Mutating a nanobody against a bacterial HMA domain

The starting design is a 124-residue nanobody modelled against a bacterial HMA domain-containing protein.

Target: MKSFWQRTTLVLGLVLMSVSALPAQQAYKLRVDGLACPFCAYGVEKKLNAIKGVQRIEVDIATGIVTVTMAEGATLDEATAKQAVKDAGFTLRGFEPMPATHTP

Starting design: QVQLQESGGGLVQTGGSLRLSCKASGRTSGLFAVAWSRQAPGKQREFVASIRWNTNILYYSGSVKGRFTVSRDNAKETVYLQMNDLKPEDSAVYYCAAGERPPGPGPLERYDYWGRGTQVTVSS

Predicted starting complex, target first:
């Protein structure tokens, strides 16, 4: 007659709950001087698309804003982006990470 | 040669959405890009958006600032234009165009194949 209770079952429950249930892609807003037409932007798109891990490039010709979306787990650093834009014959004036987005 | 057929136009209220489709057929393997353009009465045809045929490189006019999205279904050889938050100034005949060459100085240069167009009318 006496209770047996010893419930010291502590497996080190290191449940690191990763709350990120959705795959995330890093995106970057690049401001490029001199993108006035698709012909002018073609060199920039080629250099940026050659960067490892680039998945998607969106160009707004009127503003010179280029959005680069990286594959899951990949990032783009500013120095790499600046060099690619320079190699295409243009100048990178801005580089801003954007909030992570869902894979489309 | 390449043939293009647009569909999905219609009448929609301000703030509404439409999805246009451009079905490409024929010798499509040599395409470089597909573009959407539009022409309202009394205006010149203007570039809307484009996508490369074989890569995820997209171009947008400033007038559609994040409201329109171009996409491609390779298996169906179809390019889409998703139009959200539509405004009366978006009313036009929308044309699909395809080209086999890299871009020219103008945004609609080097597009040799054109569809017949589909009407989009946005009412207030």
């Amino acid at each position: 007659m006496k209770s047996f209770w010893q419930r010291t079952t502590l497996v080190l429950g290191l449940v690191l709950m990763s709350v990120s249930a959705l795959p995330a892609q890093q995106a970057y807003k690049l401001r490029v001087d001199g993108l006035a037409c698709p012909f002018c932007a073609y060199g920039v798109e080629k250099k940026l698309n050659a960067i490892k891990g680039v998945q998607r490039i969106e160009v707004d010709i009127a503003t010179g804003i280029v959005t680069v979306t990286m594959a899951e787990g990949a990032t783009l650093d500013e120095a790499t982006a600046k060099q690619a834009v320079k190699d295409a014959g243009f100048t990178l004036r801005g580089f801003e990470p954007m909030p992570a987005t869902h894979t489309p | 040669q390449v043939q293009l057929q647009e569909s999905g136009g219609g009448l929609v209220q301000t703030g509404g959405s439409l999805r246009l489709s451009c079905k490409a057929s024929g010798r499509t393997s040599g395409l470089f890009a597909v573009a959407w353009s539009r022409q309202a009465p009394g205006k010149q045809r203007e570039f809307v958006a484009s996508i490369r045929w074989n890569t995820n490189i997209l171009y947008y006019s400033g007038s559609v600032k994040g409201r329109f999205t171009v996409s491609r279904d390779n298996a169906k050889e179809t390019v889409y234009l998703q139009m959200n938050d539509l405004k009366p100034e978006d009313s036009a005949v929308y044309y699909c165009a395809a080209g086999e060459r890299p871009p020219g100085p103008g945004p609609l240069e080097r597009y040799d194949y054109w569809g017949r167009g589909t009407q989009v009318t946005v009412s207030s």

Residues are numbered sequentially along each chain, not by an antibody scheme. Every structure and binding effect here is computed rather than measured.

Binder N56, L58 and Y60 run alongside a target strand, making backbone hydrogen bonds to target I57 and V59. Binder R52 forms a salt bridge with E45 on a target helix, and binder Y59 hydrogen bonds to the same glutamate. The binder's F32 rests on target Y42, its F47 on target I61, and its CDR3 on the target loop carrying P38, F39 and Y42. Each candidate is made from the best design so far and compared with it.

T55P with P107E is likely a large setback. Binder T55 only grazes target N49, while P107 lies against target P38, and the candidate has no reliable pose. Proline may strain CDR2, or glutamate may suit the nonpolar P38 poorly.

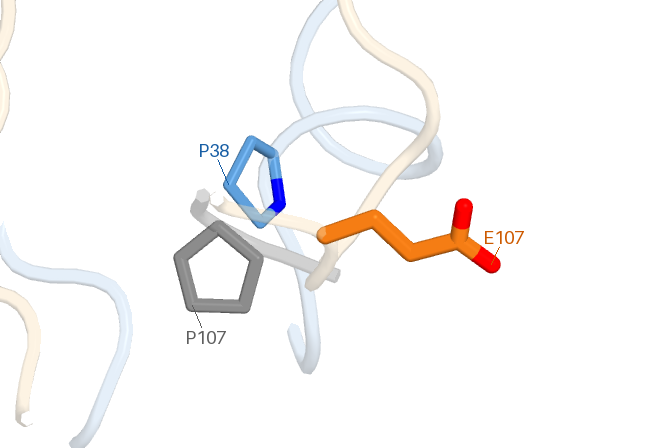
P107E near target P38, overlaid on the earlier pose, with the old side chain gray, the new one orange and target residues blue. Here and below, any dashes link polar atoms that lie close in one sampled model; some don't hold up in repeat predictions, and the text doesn't count them.

Given P102I and G104P, the model would expect greatly diminished binding. Binder P102 sits on target Y42, and G104 shares a backbone hydrogen bond with target F39. The model cannot place this candidate confidently. Moving a proline along CDR3 plausibly reshapes the loop, though neither mutation is isolated.

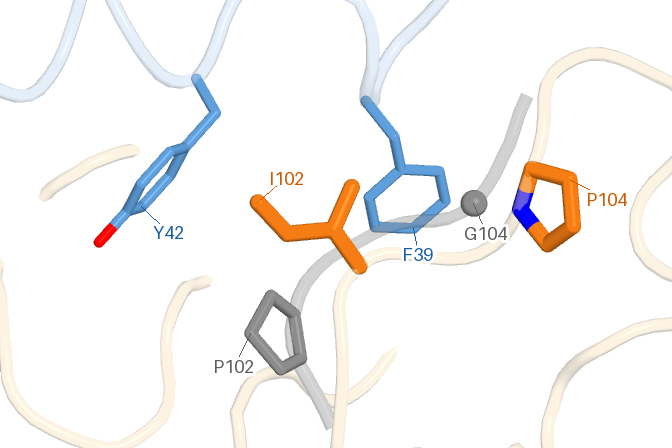
P102I and G104P with target F39 and Y42.

For the R52I and P107H candidate, we'd expect stronger binding than the starting design's. Binder position 52 trades its salt bridge with target E45 for packing on target Y42, and position 107 shifts from target P38 to F39. Binder K65 also reaches target D60, while binder Y59, P102 and P103 lose contact with target A41, Y42 and P38, respectively. Covering two aromatic rings may outweigh an exposed ion pair, but the credit cannot be divided. Both mutations carry forward.

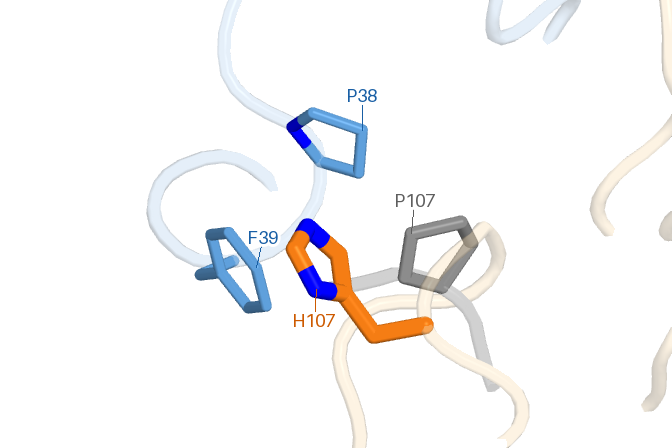
P107H with target P38 and F39.

Predicted binding after N56L deteriorates sharply. Binder N56 lies against target R56 and hydrogen bonds to the backbone of target Q55 and I57. Leucine has no side-chain hydrogen bonding, which may be why no dependable pose remains.

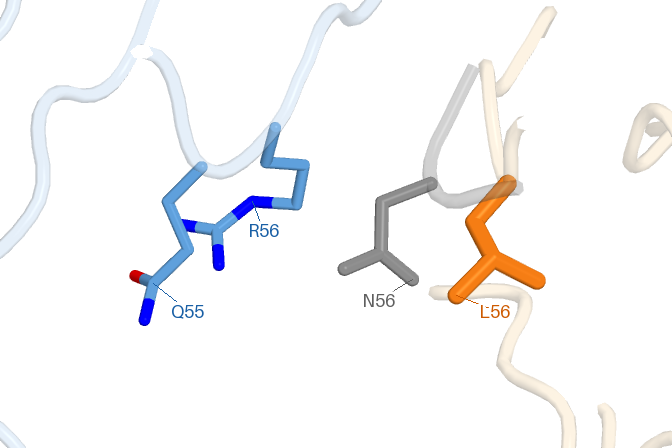
N56L, overlaid on the earlier pose, with target Q55 and R56.

As for I52Y with Y59F, the binder ends up binding much worse in the prediction. Binder I52 covers target Y42, and Y59 lies across target E45, V59 and I61. The candidate's placement is uncertain. It adds bulk at 52 and removes a hydroxyl near the target's glutamate, and either could matter.

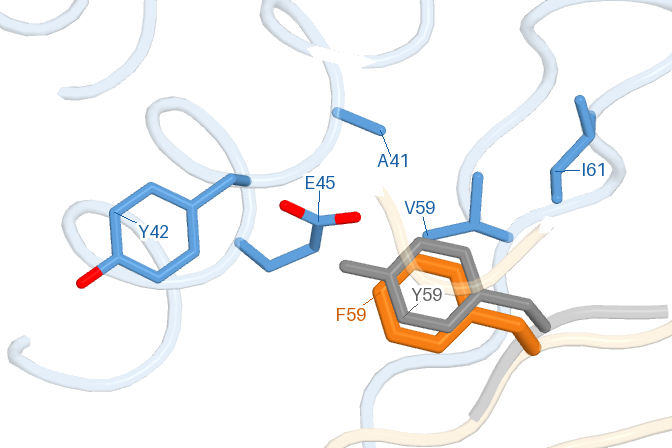
Y59F with target A41, Y42, E45, V59 and I61.

In a word, the forecast for N56W with Y59M is worse, and by a wide margin. Tryptophan replaces the small binder amide beside target Q55, and methionine replaces the ring spanning target E45, V59 and I61. No convincing pose emerges, perhaps because both changes disturb the paired CDR2 strand.

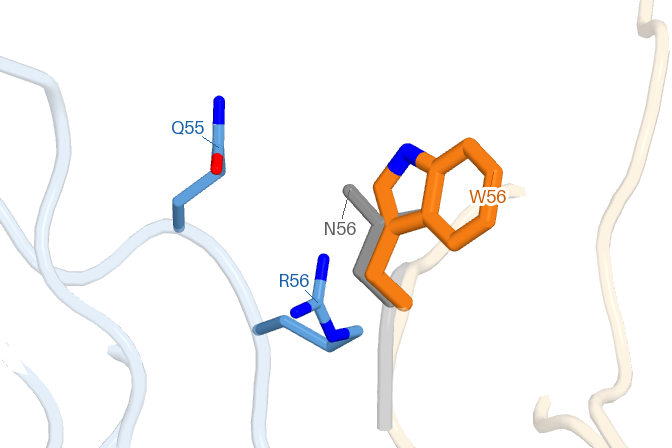
N56W, overlaid on the earlier pose, with target Q55 and R56.

I52H is likely a setback. The binder's histidine still meets target Y42, as isoleucine does, so the contacts alone don't explain the drop. A branched nonpolar side chain may fit this ring better than a flat, polar one.

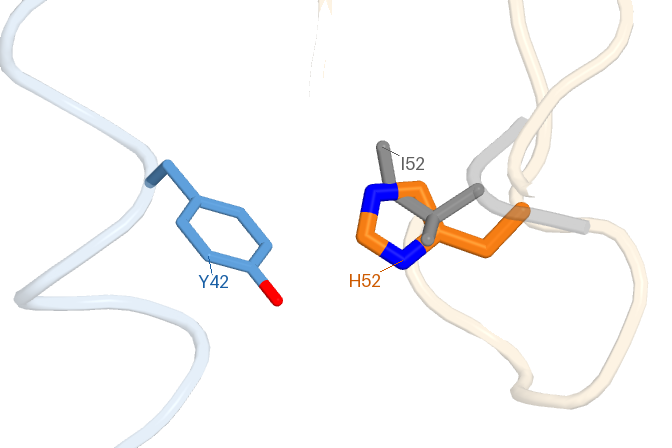
I52H with target Y42.

Given I52W, the model would expect much weaker binding. Binder I52's contact with target Y42 gives way to a complex the model cannot settle. Tryptophan is also hydrophobic, so I suspect size or shape is the problem.

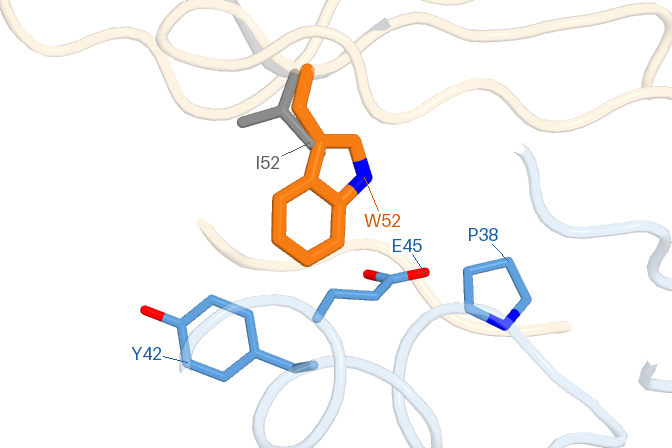
I52W with target P38, Y42 and E45.

For the P105L candidate, we'd expect binding far below that of the best design so far. Binder P105 only brushes target P38 and I61, yet with leucine there is no trustworthy pose. The proline may matter mainly for holding CDR3 in shape.

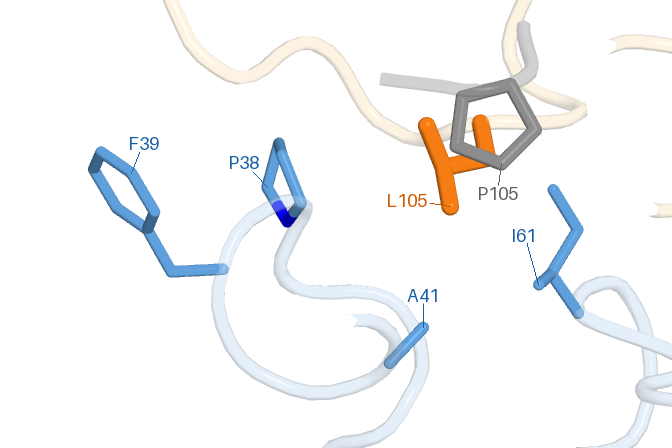
P105L with target P38, F39, A41 and I61.

Computed binding after R110L deteriorates. Binder R110 rests against target F39, whereas leucine keeps no consistent contact with the target. Arginine is longer and can lay its charged end on an aromatic ring, so leucine may simply fall short.

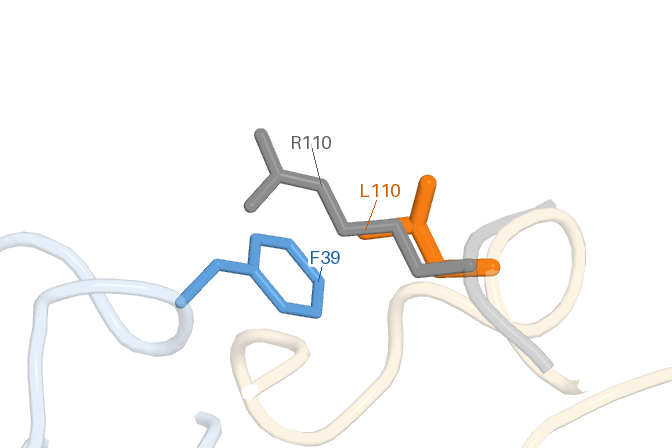
R110L with target F39.

As for L58A, the binder ends up with far poorer predicted binding. Binder L58 lies against target R56 and E58 while its backbone pairs with target I57 and V59. Alanine could keep those hydrogen bonds, yet the pose becomes unreliable, suggesting that the side chain helps secure the pairing.

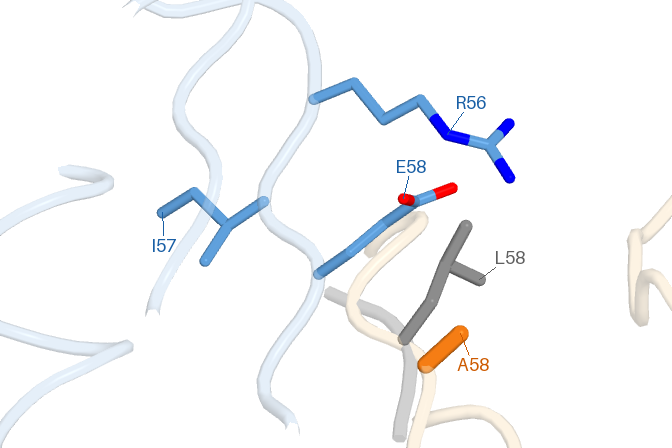
L58A with target R56, I57 and E58.

If I had to sum up the prediction for I52R with H107L, it'd be much worse. The binder residues touching target Y42 and F39 are both replaced, and no firm pose results. This candidate differs from the starting design only at 107, so leucine there seems poorly tolerated, at least alongside R52.

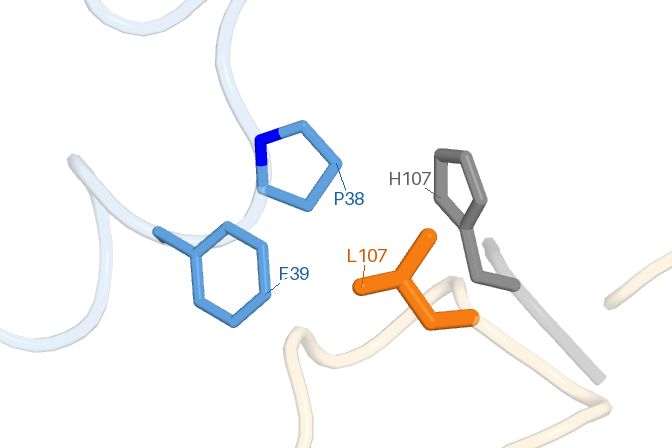
H107L with target P38 and F39.

Y59G is likely a major setback. Glycine removes the binder ring that covers target E45, V59 and I61, and the model no longer docks the binder with confidence. Lost packing and a floppier strand could both contribute.

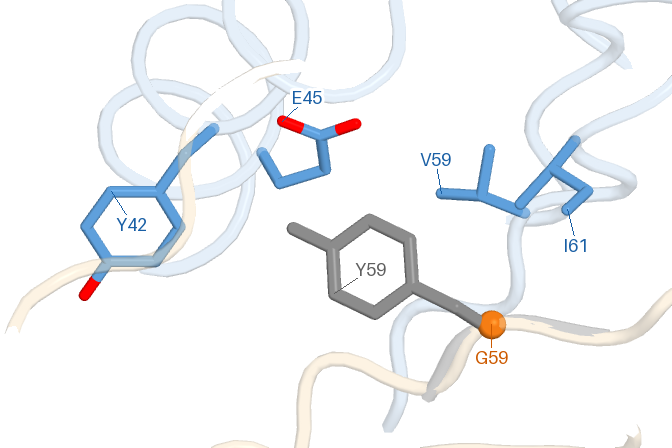
Y59G, overlaid on the earlier pose, with target Y42, E45, V59 and I61.

Given Y59W and G104M, the model would expect severely diminished binding. Binder Y59 already spans target E45, V59 and I61, while G104 just skims target F39. With both enlarged, the pose is unresolved. Crowding is plausible at either position.

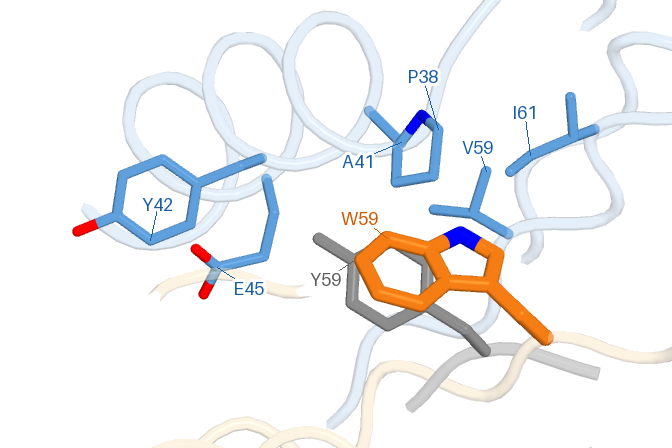
Y59W with target P38, A41, Y42, E45, V59 and I61.

For the L58K and Y59L candidate, we'd expect much weaker binding than the best design so far offers. Lysine puts a positive charge where binder L58 meets target R56 and E58, and leucine gives less cover than tyrosine over target E45, V59 and I61. No credible pose is found, and either mutation could be responsible.

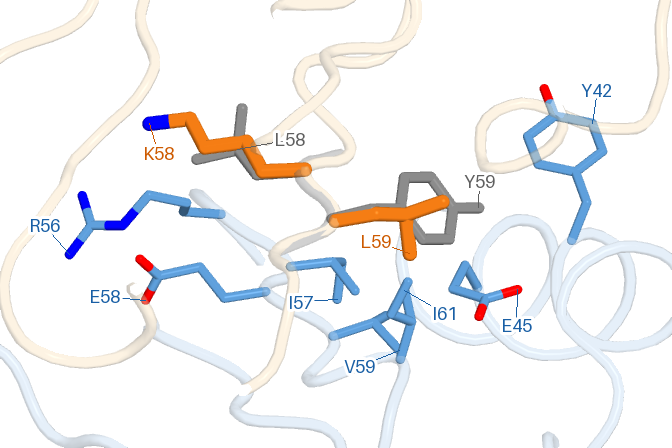
L58K and Y59L, overlaid on the earlier pose, with target Y42, E45, R56, I57, E58, V59 and I61.

Modelled binding after L58R with R110N deteriorates steeply. Binder L58's contacts on the target strand and R110's on target F39 give way to a doubtful pose. Arginine at 58 could pair with target E58 but also repel target R56, and asparagine may be too short to reach F39.

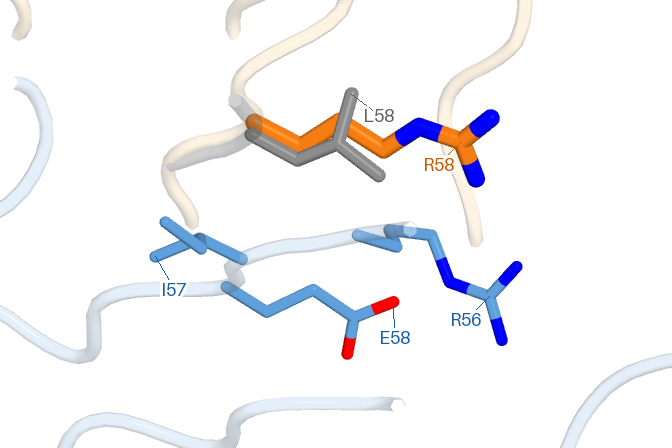
L58R with target R56, I57 and E58.

As for G104N, the binder ends up with better predicted binding. Binder G104's faint contact with target F39 becomes an equally faint one between N104 and target C40, and binder H107 leaves F39. These contacts don't explain the gain, though asparagine may favor a useful CDR3 turn. The mutation carries forward.

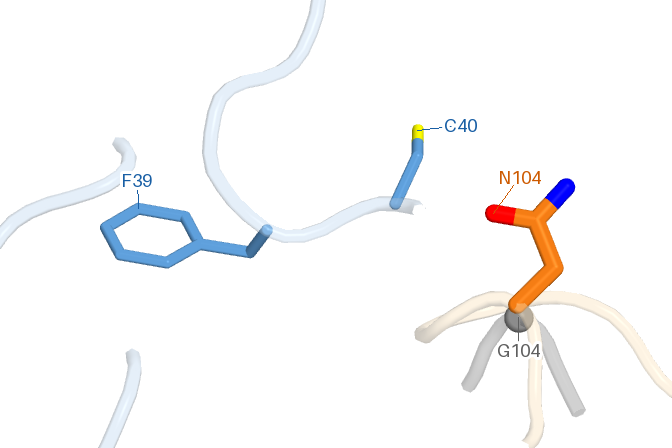
G104N with target F39 and C40.

In a word, F32Y with N104G is predicted to be worse, markedly so. Binder position 32 goes from packing on target Y42 to grazing it, and position 104 skims target P38 instead of C40. Binder I52 and I57 also leave Y42, although binder P105 gains target I61. Reverting 104 presumably gives back the earlier gain, and the added hydroxyl at 32 may disrupt the cluster around Y42.

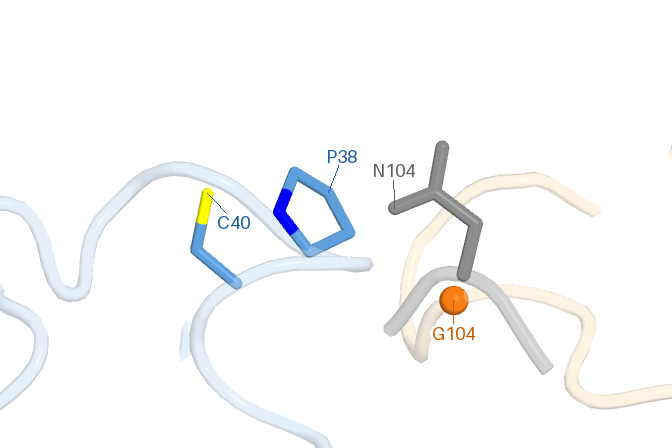
N104G with target P38 and C40.

The best design overall carries R52I, P107H and G104N. It has a confidently modelled interface and is predicted to bind better than the starting design.

Final design: QVQLQESGGGLVQTGGSLRLSCKASGRTSGLFAVAWSRQAPGKQREFVASIIWNTNILYYSGSVKGRFTVSRDNAKETVYLQMNDLKPEDSAVYYCAAGERPPNPGHLERYDYWGRGTQVTVSS

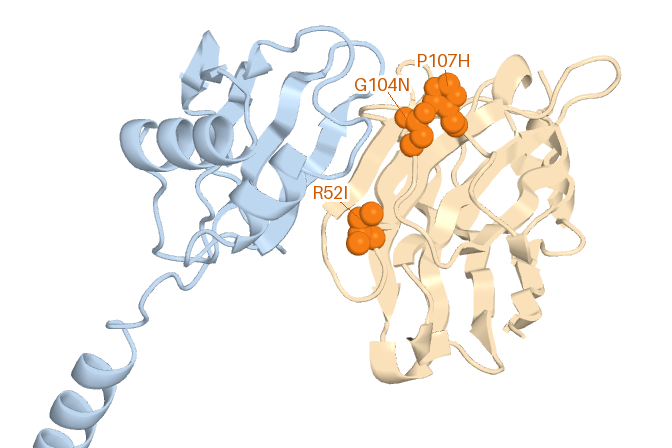
The final complex, with the target pale blue, the binder pale orange and side chains that differ from the start as orange spheres.

The predictions favor a binder that pairs its backbone with target I57, V59 and I61 through binder N56, L58 and Y60. Along that stretch they favor a small hydrogen-bonding amide at 56, leucine at 58 against target R56 and E58, and tyrosine at 59, which covers target V59 and I61 and hydrogen bonds to target E45. Binder F47 on target I61 and K65 on target D60 extend the interface.

Target Y42 appears to want nonpolar cover, supplied by binder F32, I52 and I57. In CDR3, the predictions favor asparagine at 104, arginine over leucine at 110, and proline at 105, which finishes against target F39. Binder H107 stays, though its own contribution is unclear.

They argue against histidine or tryptophan at binder position 52, leucine at 56 or 105, and cutting back the side chain at 58 or 59. Positive charge at 58, other replacements at 59 and tyrosine at 32 also look unfavorable, but appear only in paired mutations.